The chemical problem at this site was to cover hydrophobic side chains on a largely helical surface while satisfying the polar and charged groups around them. The target was a DUF7344 domain-containing protein from Natrinema, and the binder a nanobody, numbered sequentially rather than by an antibody scheme. However plausible, the structures and binding effects were all computed, not measured.

Target: MRQPHSTHLETDTVFAILSNPTDRSVVRYLCTVRETTVRELARQIATSERNDAPSEAGPTARPAVVTALHHNHLPRLDTHAVVSYDDSADNVTRGANFEEIEAFVEPLEARHVE

Starting nanobody: QVQLVESGGGPVEAGGSLRLSCAASGRIPRNLIMAWFRQAPGKEREFLSVLMIRSGLASIADSVKGRFTMSRDPAKITVYLQMNGLKPEDTAVYYCAATDILRSNNVFKAEEYDDWGQGTQVTVSS

Modelled complex:
């Protein structure tokens, strides 16, 4: 069973997440949606991290990224309550500590509204 | 790209304190992080601390937590390493380093930093 989680992220954990490109991308995507799947995350990460031409059918989730999300990144982010990850439902939502990490994640491209 | 200039090193007696400074200039990335490393004689370079310039958030290595503190002056893009309770084993060359956190894969590793200062010697006498 899960251990009780702190209601606060340790500073070292924040730096570890922000300096991991995959963890960073998961957090950034969840800033724009409240709920997603592992496959959708993998597609978004592949699009964000590659400058190679995407497939003509559009970006697809790479199997290696799906595997890394499922076995490495999402369980770790869930342990810190940054995400809530239900591997049986292929479902990822914001966790109780998401707002703490969100404060340090800024868009790479500031959108000019006007 | 980023030019770094350390200062504040020198000899100090055991139990004493020093404050190192590192000023950054040049092409400053938006998401600049700055870090302190040290290299003692015959040892590999050791991570000490990292700070995110825009937020002031800092992480300190466990080996020096409670004795060392990292801070910034946001007006000058300068970081400081306050070192208290110095011991002879703190004798090393102290280096300032910088990179863009969005291009890093691990901010705790020296090889992830693009820009380095020349280093400043700290010598702690017993």
């Amino acid at each position: 069973m899960r251990q009780p989680h702190s209601t606060h992220l340790e500073t070292d954990t924040v730096f570890a997440i922000l300096s991991n490109p995959t963890d960073r991308s998961v957090v950034r995507y969840l800033c724009t949606v409240r709920e997603t799947t592992v496959r959708e995350l993998a597609r978004q990460i592949a699009t964000s991290e590659r400058n190679d031409a995407p497939s003509e059918a559009g970006p697809t989730a790479r199997p290696a990224v799906v595997t890394a999300l499922h076995h490495n990144h999402l369980p770790r982010l869930d342990t810190h309550a940054v995400v809530s990850y239900d591997d049986s439902a292929d479902n990822v939502t914001r966790g109780a500590n998401f707002e703490e990490i969100e404060a340090f994640v800024e868009p790479l491209e500031a959108r000019h509204v006007e | 790209q980023v030019q770094l200039v350390e200062s504040g090193g020198g000899p100090v007696e055991a139990g004493g304190s020093l404050r190192l400074s590192c000023a950054a200039s040049g092409r400053i990335p938006r998401n600049l992080i700055m870090a302190w490393f040290r290299q003692a004689p015959g040892k590999e370079r050791e991570f000490l601390s990292v700070l995110m310039i825009r937020s002031g958030l800092a992480s300190i290595a466990d080996s020096v937590k409670g004795r060392f503190t990292m801070s910034r002056d946001p007006a000058k893009i300068t970081v400081y390493l306050q070192m208290n309770g110095l011991k002879p084993e703190d004798t090393a060359v102290y280096y300032c380093a910088a990179t863009d956190i969005l291009r890093s894969n691990n901010v705790f590793k020296a090889e992830e930093y693009d820009d380095w200062g020349q280093g400043t010697q700290v010598t702690v006498s017993s």

Initially, the binder's CDR2 covered the target's Phe15 and reached Glu106, while CDR3 lay along target residues Phe15 to Arg24.

The first step, p.Ser104Asp, changed a CDR3 serine that grazed the target's Ser19, Pro21 and Arg24. It sharply lowered predicted affinity. No reliable pose emerged; despite the nearby arginine, the larger, charged side chain may have been hard to accommodate.

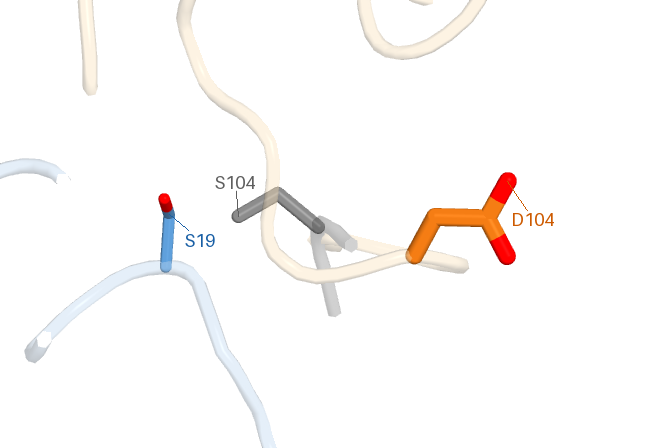
p.Ser104Asp laid onto the earlier pose near target Ser19, with the old side chain gray, the new orange and target residues blue. These views use one predicted model apiece and draw its polar contacts as dashes; the text follows the consensus of the predictions, so the two can differ.

In CDR2, p.Leu57Val shortened a leucine packed against the target's Thr11, Val14, Phe15 and Phe104. The modelled binder gripped less firmly than the incumbent, the best design so far. Valine retained only Thr11, apparently too short to reach the hydrophobic cluster.

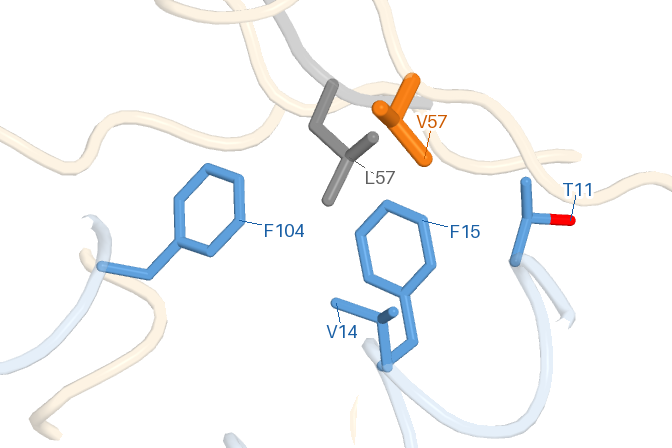
p.Leu57Val with target Thr11, Val14, Phe15 and Phe104.

Next, p.Ser55Tyr/p.Asn105Gly replaced a CDR2 serine brushing target Phe104 and a CDR3 asparagine brushing target Ser19 and Pro21. Estimated affinity was close to the incumbent's, and the pair was not kept. Tyrosine packed against Phe104 and hydrogen-bonded to the target's Ala103 backbone, while glycine only skimmed Ser19. Their effects could have been small or offsetting.

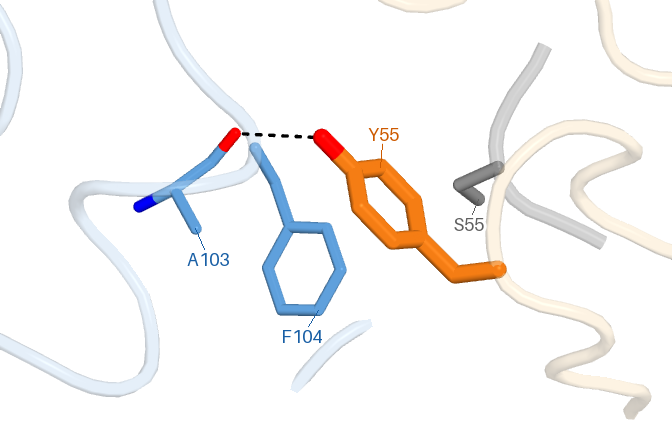
p.Ser55Tyr with target Ala103 and Phe104.

The mutation p.Ser59Pro removed a CDR2 serine that hydrogen-bonded to target Asp12 and packed against Phe15. It reduced predicted affinity. The pose became uncertain; proline lacks a hydroxyl and may also have distorted the backbone.

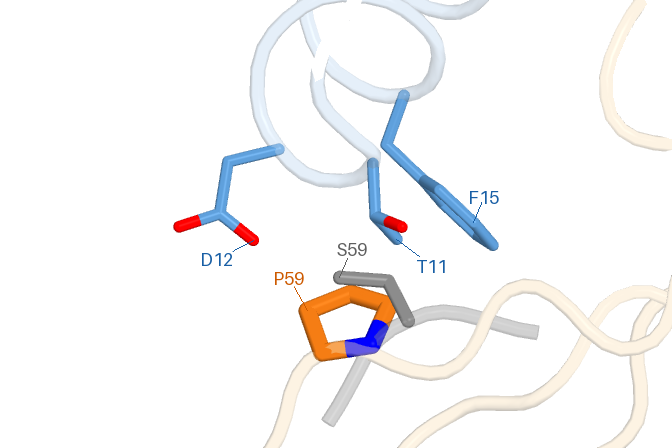
p.Ser59Pro with target Thr11, Asp12 and Phe15.

In CDR3, p.Ile101Leu altered a residue that lay against target Leu18 and Ser19 and hydrogen-bonded through its backbone to Arg24. This gave a firmer predicted grip and became the incumbent. The contacts were unchanged, so any advantage probably lay in how leucine's more distant branch point fitted.

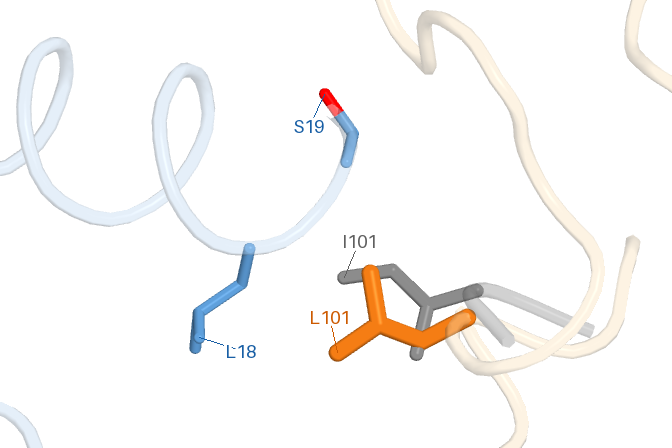
p.Ile101Leu with target Leu18 and Ser19.

With p.Ile53Leu/p.Thr99Val, the step changed a CDR2 and a CDR3 residue, neither in steady contact with the target. Affinity was estimated to exceed the incumbent's, and both were carried forward. Neither new residue made steady contact, leaving the gain unexplained and the credit undivided.

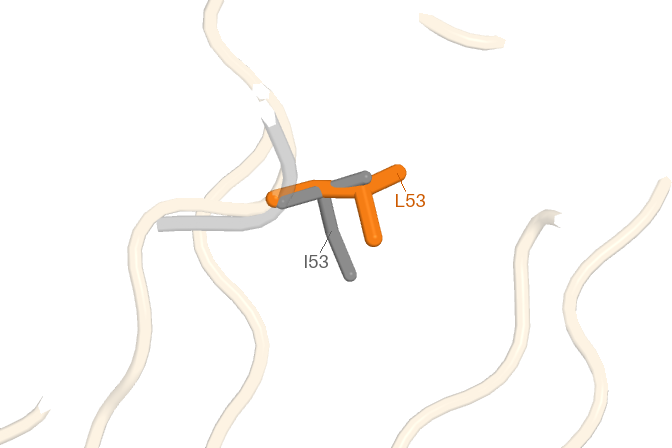
p.Ile53Leu, with no target residue close enough to draw.

Then p.Leu101Ile reverted the leucine resting on target Leu18 and Ser19 and backbone-bonded to Arg24. Computed affinity fell, so leucine stayed. Isoleucine kept Leu18 and Arg24 but lost Ser19, again suggesting that branching mattered.

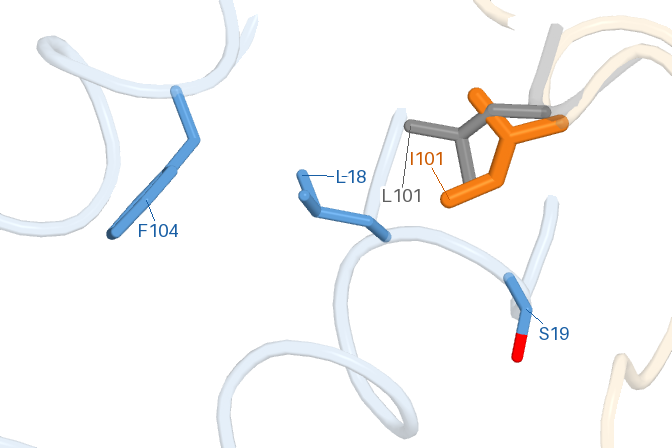
p.Leu101Ile with target Leu18, Ser19 and Phe104.

The CDR3 mutation p.Phe108Tyr added a hydroxyl to a ring packed against target Phe15 and Ala16. The modelled grip was far weaker than the incumbent's. Tyrosine held only Phe15; binder Arg54 lost its salt bridge to Glu106, and binder Leu101 and Asn106 lost their hold on Ser19. Accommodating the hydroxyl may have shifted the whole binder.

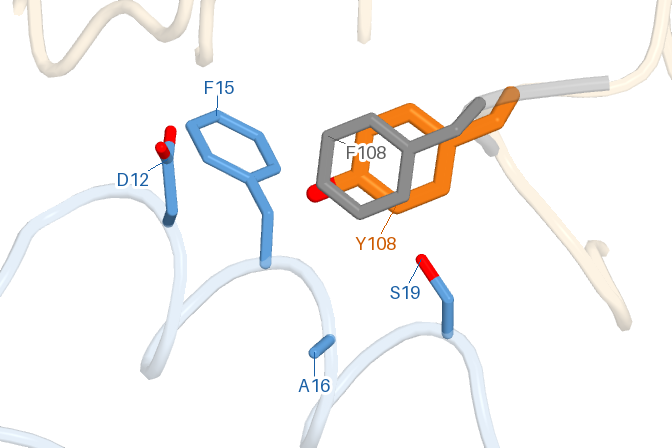
p.Phe108Tyr with target Asp12, Phe15, Ala16 and Ser19.

Next door, p.Val107Leu enlarged a valine that contacted target Phe15 and Ser19, with a backbone hydrogen bond to the latter. Estimated affinity dropped well below the incumbent's. Only its Ser19 packing survived, and although binder Met52 gained Leu18, binder Leu101 lost Ser19. The longer side chain probably disturbed the loop's seating.

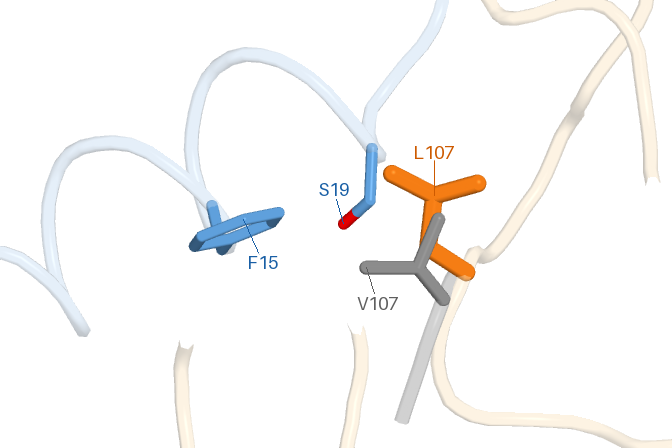
p.Val107Leu with target Phe15 and Ser19.

The pair p.Asn106Tyr/p.Phe108Tyr changed a CDR3 asparagine joined backbone to backbone with target Ser19, and the ring lying on Phe15 and Ala16. It greatly lowered predicted affinity. Both tyrosines merely grazed the target, and binder Leu101 packing and Val107 hydrogen bonding to Ser19 disappeared. Since p.Phe108Tyr was costly alone, the role of p.Asn106Tyr remained unclear.

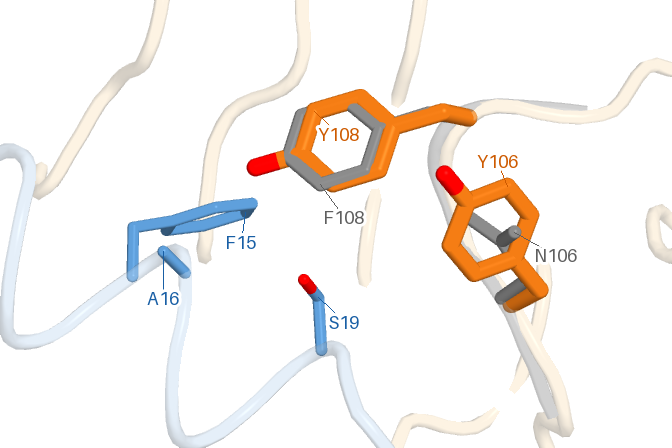
p.Asn106Tyr/p.Phe108Tyr with target Phe15, Ala16 and Ser19, the old binder laid onto the new pose.

For p.Ser104Asn, the starting point was a serine whose backbone now hydrogen-bonded to target Arg24. The resulting binder was expected to grip far less firmly. That bond persisted, but the same Leu101 and Val107 interactions with Ser19 vanished. Asparagine being neutral, size looked a likelier problem here than charge.

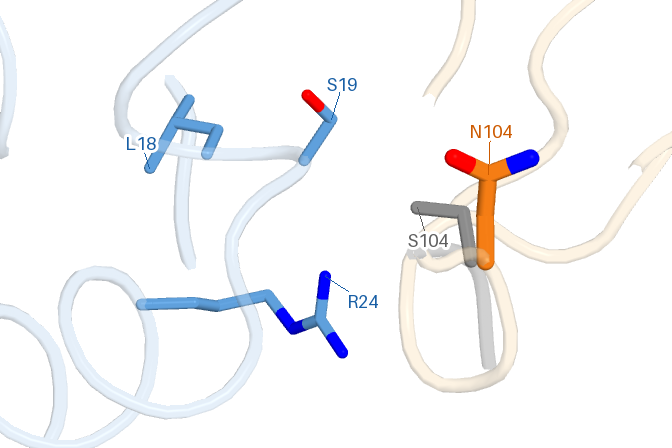
p.Ser104Asn with target Leu18, Ser19 and Arg24.

Back in CDR2, p.Leu57Tyr replaced the leucine covering target Thr11, Val14, Phe15 and Phe104. Estimated affinity was far below the incumbent's. Tyrosine touched the same residues, but binder Arg30, in CDR1, and Arg54 lost their salt bridges to Glu106. Where valine had seemed too short, the ring perhaps propped the interface open.

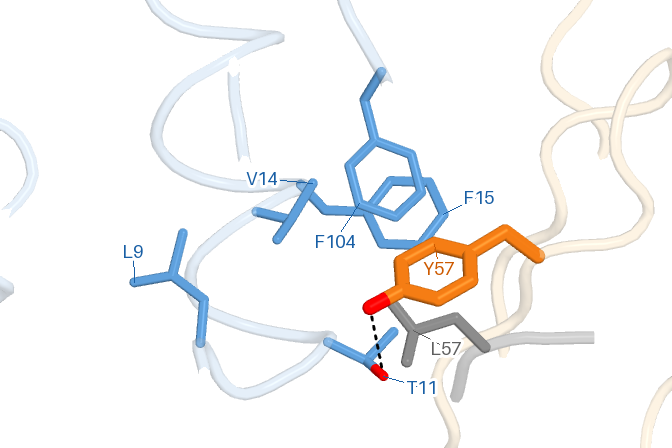
p.Leu57Tyr with target Leu9, Thr11, Val14, Phe15 and Phe104.

Then came p.Ser104Trp/p.Asn105Ser, at the serine backbone-bonded to target Arg24 and the asparagine skimming Ser19, Asn20 and Pro21. Together they cut predicted affinity steeply. No dependable pose resulted. Tryptophan's bulk was a plausible cause, though the pair could not establish that.

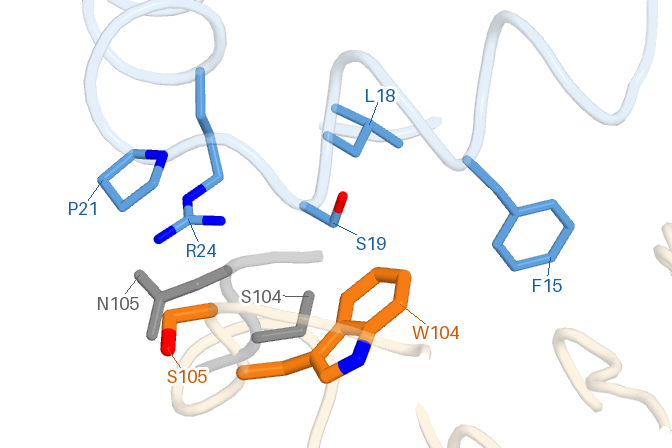
p.Ser104Trp/p.Asn105Ser with target Phe15, Leu18, Ser19, Pro21 and Arg24.

The mutation p.Glu112Asp shortened a CDR3 acid with no steady target contact. The modelled binder held on more firmly and became the incumbent. Aspartate made no steady contact either, so the interface offered no direct explanation.

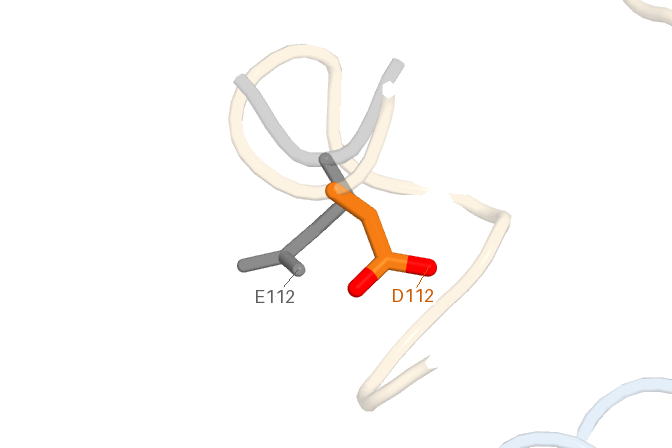
p.Glu112Asp, with no target residue close enough to draw.

With p.Ser104Arg, the step replaced a serine now bonded to target Arg24 through both backbone and side chain. Estimated affinity was much lower than the incumbent's. The pose could not be trusted. Charge repulsion may have contributed, but crowding would account for every substitution tried here.

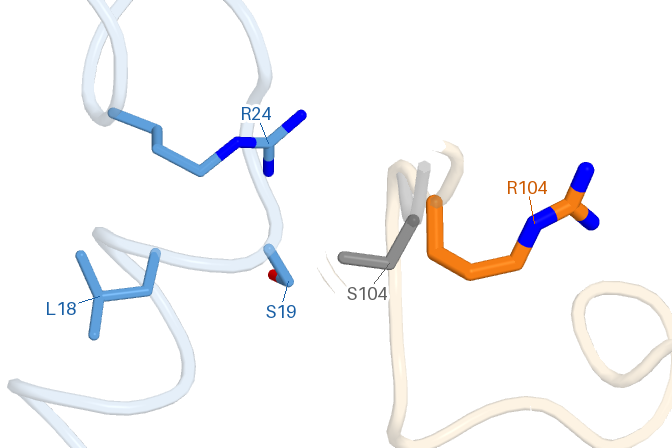
p.Ser104Arg with target Leu18, Ser19 and Arg24.

In CDR2, p.Ser59Arg lengthened the serine now packed against target Asp12 and Phe15. It lowered predicted affinity. Arginine kept those contacts, reached Thr11 and formed a salt bridge with Asp12, but binder Phe108 lost its packing on Asp12. As with proline, serine's compact fit seemed hard to replace.

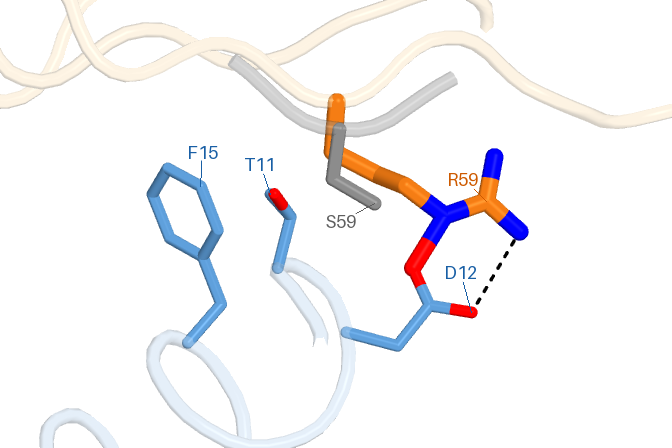
p.Ser59Arg with target Thr11, Asp12 and Phe15.

The best design overall carried p.Ile53Leu/p.Thr99Val/p.Ile101Leu/p.Glu112Asp. Its predicted binding was far stronger than the starting nanobody's, and its interface was modelled with confidence.

Final nanobody: QVQLVESGGGPVEAGGSLRLSCAASGRIPRNLIMAWFRQAPGKEREFLSVLMLRSGLASIADSVKGRFTMSRDPAKITVYLQMNGLKPEDTAVYYCAAVDLLRSNNVFKAEDYDDWGQGTQVTVSS

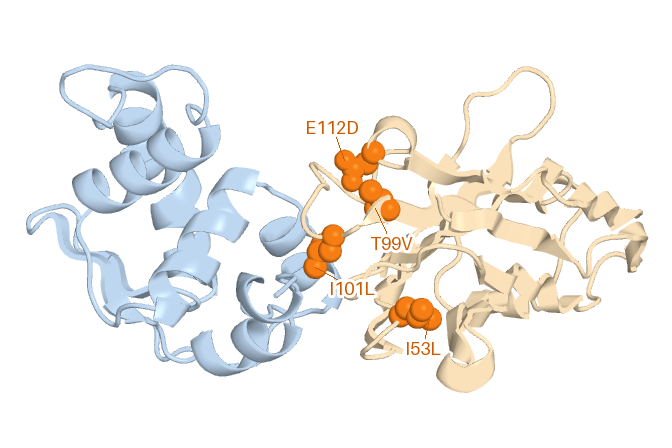
The final complex, target pale blue and binder pale orange, with side chains differing from the start as orange spheres.

For this target, the predictions favored a close hydrophobic fit around Phe15, supplied by binder Val50, Met52, Leu57, Val107 and Phe108. Of those varied, position 57 preferred leucine to a shorter or aromatic residue, 107 compact valine, and 108 a ring without a hydroxyl. Leucine at binder position 101 best suited target Leu18 and Ser19.

Around that core, the favored design hydrogen-bonded to target Arg24 through the backbones of binder residues 101, 102 and 104, and to Ser19 through those of 105 and 107, while binder Arg30 and Arg54 paired with target Glu106. Small serines were preferred at binder positions 59 and 104. Leu53 with Val99, and Asp112, were favored without steady target contact. The changes to avoid were chiefly added bulk at snug positions, even for a new salt bridge, and anything that loosened the modelled hold on Ser19 or Glu106.